# Fitting a nanobody to a helical face of an archaeal Roadblock protein

The site on this archaeal Roadblock/LAMTOR2 domain-containing protein poses a problem of mixed chemistry. Its helices display nonpolar side chains right beside charged ones, so a binder has to cover greasy surface without leaving charges cut off from both water and a partner.

Target sequence: MWVTIAQQKLRSLMEDVMIGCGRWIEAIIIVSKDGSPMAYSANIDLEPDYVAAATSSIAGVTSSVLELLDSRGFDGIDIRLKEDRYLLLRSYESHYVVALTKPTPQLRFVNLALDACLSSGNEDV

Starting nanobody (VHH) sequence: QLQLVESGGGLVQAGGSMRLSCAASRNIRNDWMGWHRQAPGKQRELVAKIFRRYTDYADSVKGRFTISRDNTKNTVYLQMNSLKVEDTAVYYCAAYDFAEEEEYWGQGTQVTVSS

All structures and binding outcomes here are computed predictions, not laboratory measurements. Residues are numbered sequentially along each chain, not by an antibody scheme. Each step mutates the running best, initially the starting nanobody, in its binding loops: CDR1, CDR2 or CDR3.

## CDR2 and CDR3 across the helices

Step 1 is Arg52Lys. In CDR2, Arg52 lies against the target's Asp16 and Ile19 and forms a salt bridge with the aspartate. When the mutation is introduced, predicted binding weakens, and arginine stays. Lysine touches both residues but loses the bridge, and the binder's Tyr54 leaves the target's Asn122. Arginine's reach and forked tip probably matter beyond its charge.

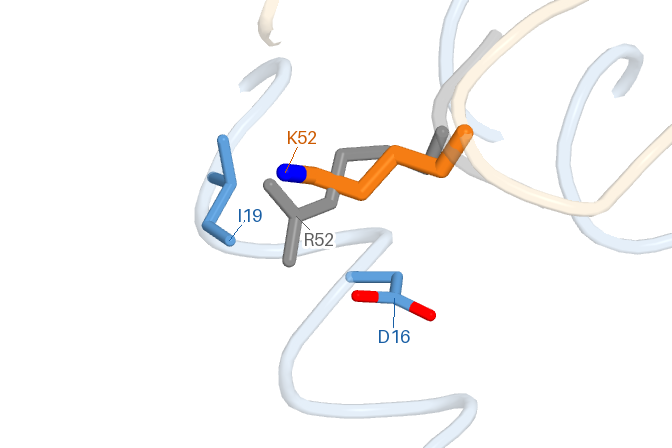
Arg52Lys beside the target's Asp16 and Ile19, with the old side chain gray, the new one orange and target residues blue. Only one of the repeated predictions is pictured each time, with dashes for its possible hydrogen bonds; the text counts only contacts that most of the models share.

Step 2 pairs Phe51Ser with Phe98Leu. Phe51 in CDR2 covers the target's Ala116 and Cys117, while Phe98 in CDR3 meets its Gly20, Phe109, Leu112 and Ala113. The prediction places the pair far below the running best. No reliable bound arrangement emerges. Lost nonpolar bulk is a plausible cause, though this step cannot apportion the blame.

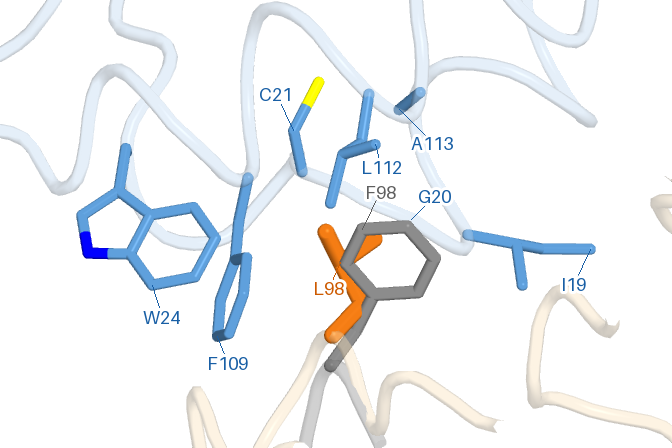
Phe98Leu laid onto the earlier pose, near the target's Gly20, Phe109, Leu112 and Ala113.

Step 3 combines Tyr96Phe and Ala99Glu in CDR3. Tyr96 rests on the target's Arg108, Phe109 and Leu112 and hydrogen-bonds to Arg108; the backbone of Ala99 bonds to the target's Arg23. The pair yields a binder predicted to grip more firmly, and both mutations are carried forward. Phe96 keeps the packing without the hydrogen bond, Glu99 keeps the backbone bond, and the binder's Asp56 leaves the target's Ser119. These contacts do not explain the gain, and neither mutation can claim it alone.

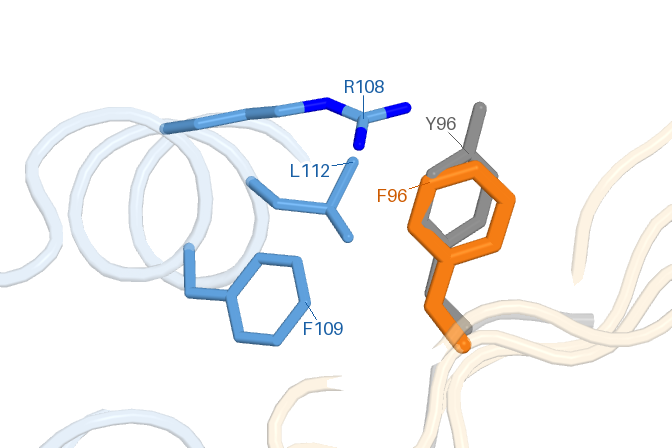
Tyr96Phe beside the target's Arg108, Phe109 and Leu112.

Step 4, Arg52Ser, returns to the arginine that meets the target's Asp16 and Ile19. Against the running best, the computed result is far worse. The variant cannot be placed with confidence, presumably because short, neutral serine replaces neither the salt bridge nor the packing.

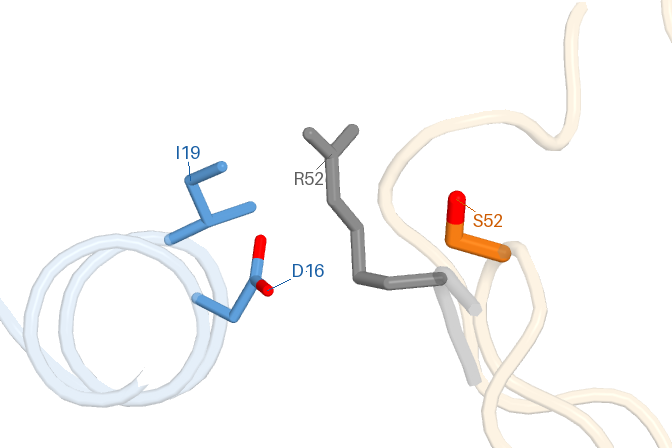
Arg52Ser laid onto the earlier pose, beside the target's Asp16 and Ile19.

Step 5 is Phe98Leu alone. Phe98 sits among the target's Gly20, Phe109, Leu112 and Ala113, its backbone bonded to Arg23. Set against the running best, the variant's predicted binding is greatly inferior. No dependable complex results. Glycine and alanine leave room on a helix surface, which a broad ring may fill better than leucine can.

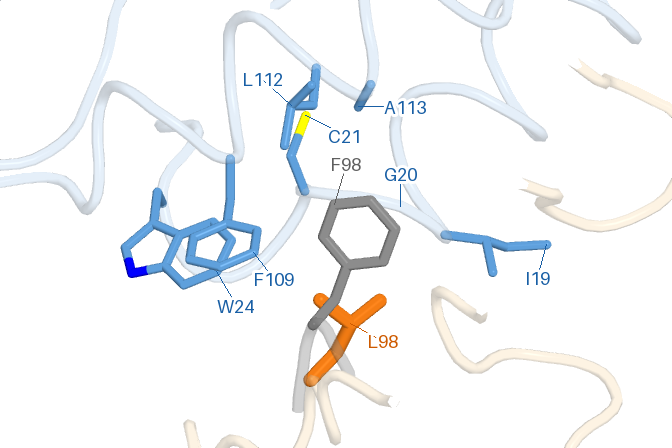
Phe98Leu among the target's Gly20, Trp24, Phe109, Leu112 and Ala113.

Step 6, Phe96Gln, replaces the ring lying on the target's Arg108, Phe109 and Leu112. It is predicted to leave binding about unchanged, so Phe96 stays. Glutamine touches Leu112 and hydrogen-bonds to Arg108, perhaps offsetting the packing it gives up.

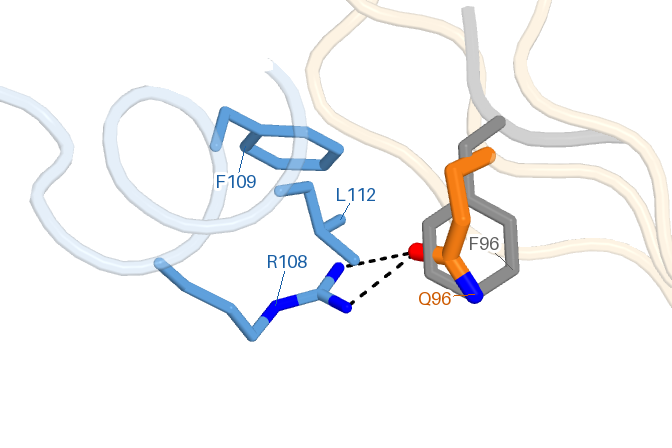
Phe96Gln beside the target's Arg108, Phe109 and Leu112.

## The aromatic residues of CDR2 and CDR1

Step 7, Phe51Tyr, adds a hydroxyl to a ring now touching the target's Gly20, Ala116 and Cys117. With this mutation, modelled binding improves, and the variant becomes the running best. Tyr51 still covers Ala116 and Cys117 and hydrogen-bonds to the target's backbone at Asp16 and Gly20, although the binder's Tyr54 loses touch with the target's Leu13. The hydroxyl likely helps by anchoring a ring that already fits.

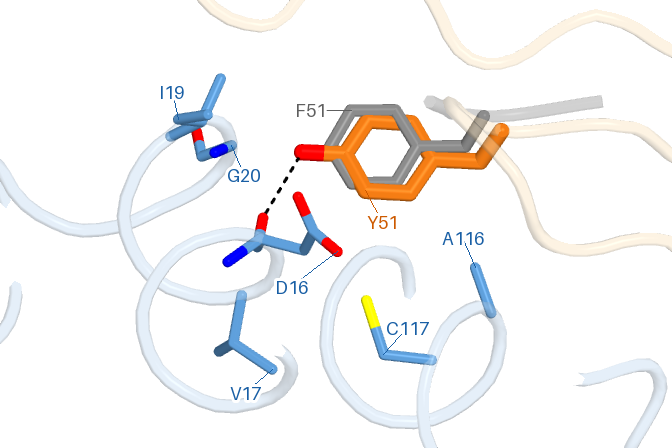
Phe51Tyr among the target's Asp16, Gly20, Ala116 and Cys117.

Step 8 joins Tyr51Leu and Tyr54Trp. Both tyrosines lie on the target's Ala116 and Cys117 and bond to its Asp16, with Tyr51 also reaching Gly20. The calculation ranks this variant far below the running best. Its position on the target is uncertain. Leucine cannot make the hydroxyl's bonds and tryptophan may crowd the site, so either or both could be responsible.

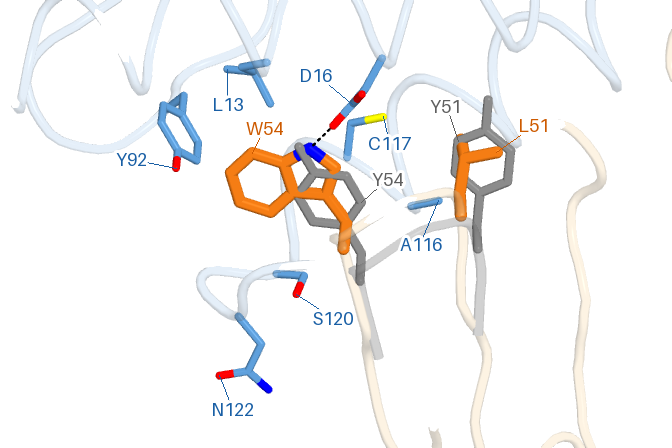
Tyr51Leu and Tyr54Trp near the target's Leu13, Asp16, Ala116 and Cys117.

Step 9, Trp32Phe, changes the CDR1 residue that leans on the target's Leu112. It yields a binder expected to hold less firmly, so Trp32 remains. Phenylalanine touches Leu112 and also Ala116, so the contacts offer no clear explanation. The larger indole may simply shield more surface.

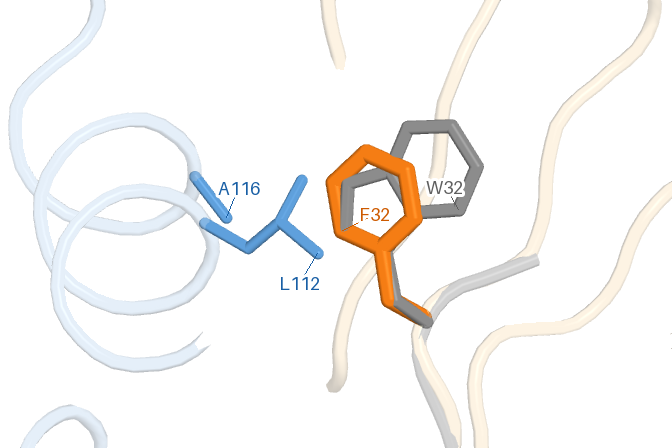
Trp32Phe beside the target's Leu112 and Ala116.

## The charged flanks and the surface under CDR3

Step 10 combines Arg53Leu and Glu101Ser. Arg53 in CDR2 hydrogen-bonds to the target's Ser12 and pairs with its Asp16. Glu101 in CDR3 pairs with the target's Arg23, bonds to Gln106 and lies against Trp24 and Phe109. The predicted outcome is far worse than the running best. No trustworthy pose remains, possibly because salt bridges disappear from both loops at once.

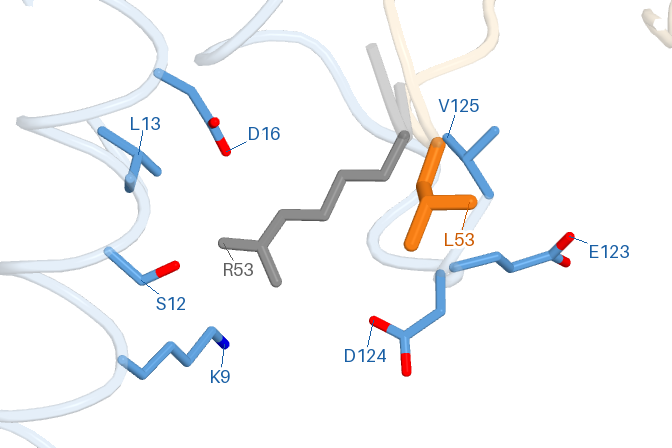
Arg53Leu laid onto the earlier pose, near the target's Lys9, Ser12, Leu13 and Asp16.

Step 11, Phe96Ile, revisits the ring on the target's Arg108, Phe109 and Leu112. Compared with the running best, its computed binding is superior, and Ile96 is carried forward. Isoleucine keeps Phe109 and Leu112 but no longer touches Arg108. A compact, branched hydrocarbon may fit that nonpolar pair more comfortably than a ring or an amide does.

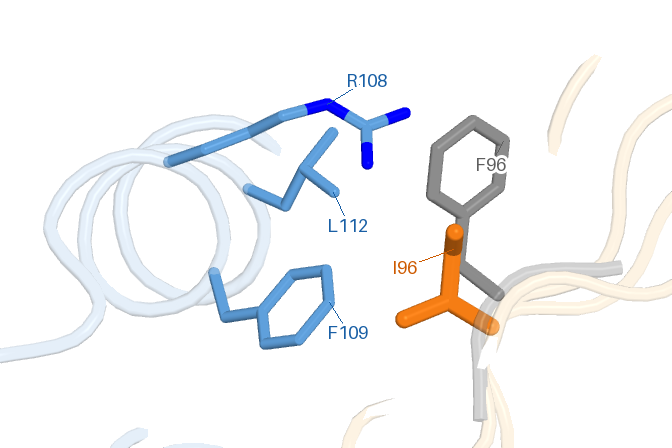
Phe96Ile beside the target's Arg108, Phe109 and Leu112.

Step 12, Glu99Arg, reverses the charge of a residue whose backbone bonds to the target's Arg23. It is predicted to make little difference, and Glu99 stays. Arginine keeps the same bond, probably because that bond needs no particular side chain.

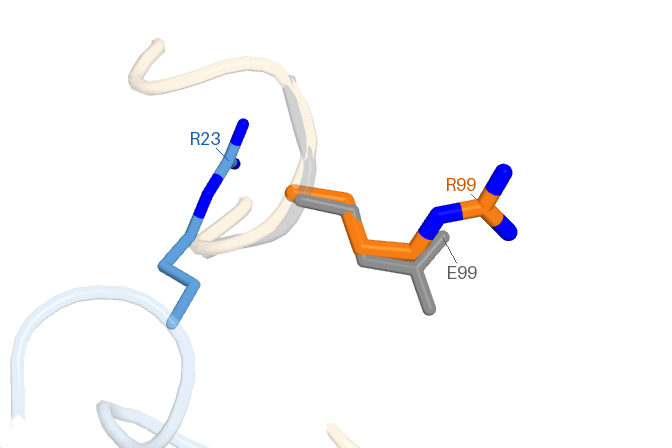
Glu99Arg beside the target's Arg23.

Step 13 pairs Arg53Ile with Ile96Tyr. Arg53 engages the target's Ser12 and Asp16, and Ile96 its Phe109 and Leu112. When both mutations enter the running best, predicted binding weakens sharply. Ile53 loses those polar bonds and only grazes the target's Asn122, while Tyr96 retains both nonpolar neighbours. The cost could come from a greasy residue in a polar spot, the return of a ring at 96, or both.

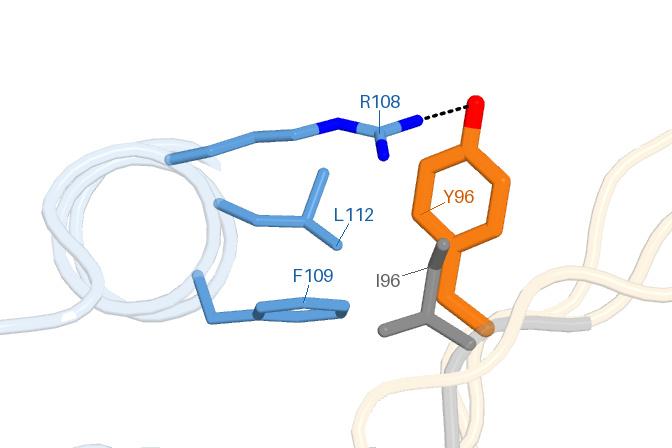
Ile96Tyr beside the target's Arg108, Phe109 and Leu112.

Step 14 combines Phe98Ser and Glu103Asp in CDR3. Phe98 contacts the target's Gly20, Phe109, Leu112 and Ala113, and Glu103 forms a salt bridge with its Arg108. The prediction puts the pair far beneath the running best. Asp103 keeps the bridge. Ser98 keeps the backbone bond to Arg23 and touches the target's Trp24 and Phe109, but loses Gly20, Leu112 and Ala113. The binder's Trp32 gains contacts with those residues, while its Glu101 leaves Trp24. Given step 5, the missing ring is the likelier cause, though Asp103 is untested alone.

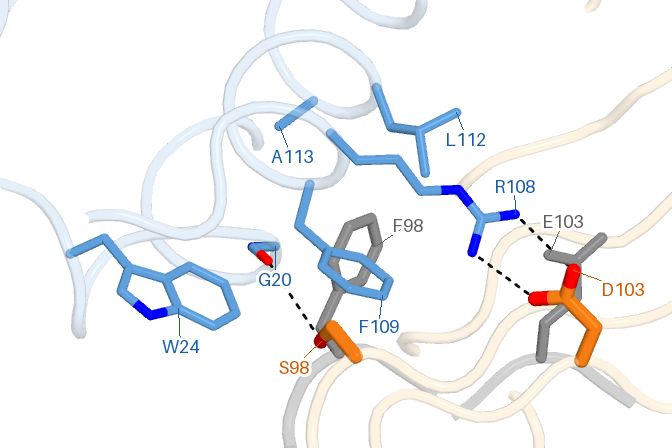
Phe98Ser and Glu103Asp among the target's Gly20, Trp24, Arg108, Phe109, Leu112 and Ala113.

## CDR2 around the target's Asp16

Step 15, Arg53His, alters the arginine bonded to the target's Ser12 and Asp16. It yields a binder predicted to grip about as firmly, so Arg53 stays. Histidine merely brushes Asp16, which suggests that this arginine's bonds are dispensable. Their loss alone is therefore unlikely to explain steps 10 and 13.

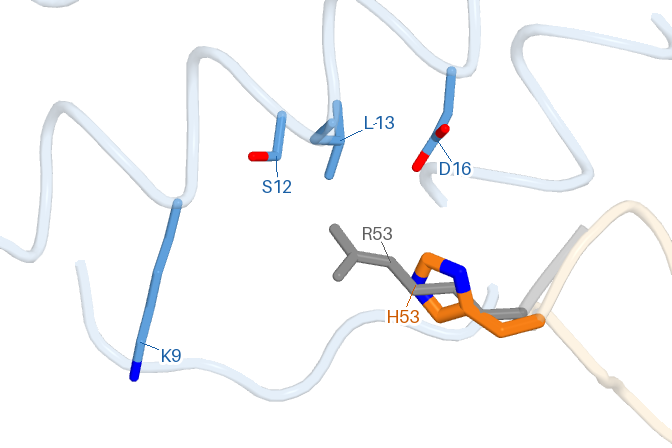
Arg53His near the target's Lys9, Ser12, Leu13 and Asp16.

Step 16, Tyr54Asn, replaces a tyrosine that hydrogen-bonds to the target's Asp16 and rests on Asp16, Ala116 and Cys117. Modelled binding comes out worse than the running best, and Tyr54 stays. Asparagine reaches only Cys117, and the binder's Trp32 loses the target's Leu112. New contacts from the binder's Arg53 to the target's Ser12 and Glu15, and from Asp56 to the target's Ser119, apparently fail to make up for the ring and its hydroxyl.

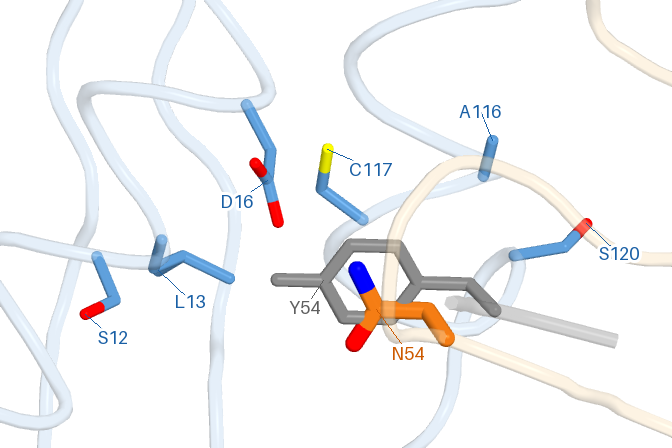
Tyr54Asn near the target's Asp16, Ala116 and Cys117.

## The whole interface

The overall best is the design from step 11, carrying Phe51Tyr, Tyr96Ile and Ala99Glu. It is predicted to bind far better than the start, with a confidently modelled interface.

Final sequence: QLQLVESGGGLVQAGGSMRLSCAASRNIRNDWMGWHRQAPGKQRELVAKIYRRYTDYADSVKGRFTISRDNTKNTVYLQMNSLKVEDTAVYYCAAIDFEEEEEYWGQGTQVTVSS

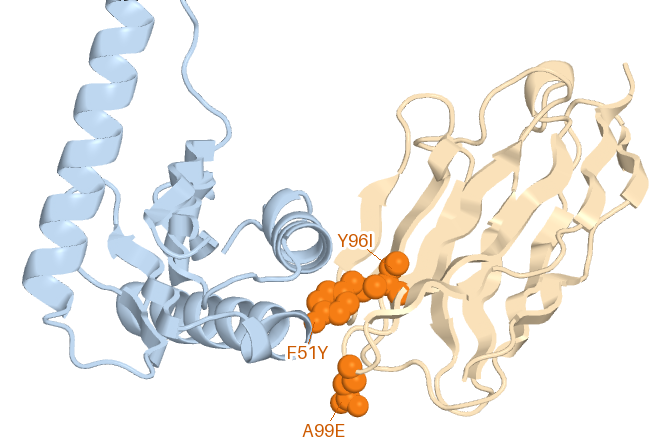
The final complex, with the target pale blue, the binder pale orange and the side chains that differ from the start as orange spheres.

The predictions favor an aromatic centre on the binder: Phe98 among the target's Gly20, Phe109, Leu112 and Ala113, Trp32 on its Leu112, and Tyr51 and Tyr54 over its Ala116 and Cys117, where their hydroxyls can find partners nearby. At binder position 96, they prefer branched, nonpolar isoleucine to the other residues tried.

Around that centre, they favor arginine at binder position 52, facing the target's Asp16. The binder's Lys49, Glu101 and Glu103 pair with the target's Asp115, Arg23 and Arg108, respectively, and are reasonable to keep, although no step isolates their value. Binder position 99 tolerates either charge, and 53 accepts histidine.

The changes to avoid, by these predictions, are shrinking the aromatic residues at 32, 54 or 98 and treating lysine as a stand-in for Arg52. Removing the ring at 51 or placing an aliphatic residue at 53 also looks risky, though that evidence comes only from paired mutations.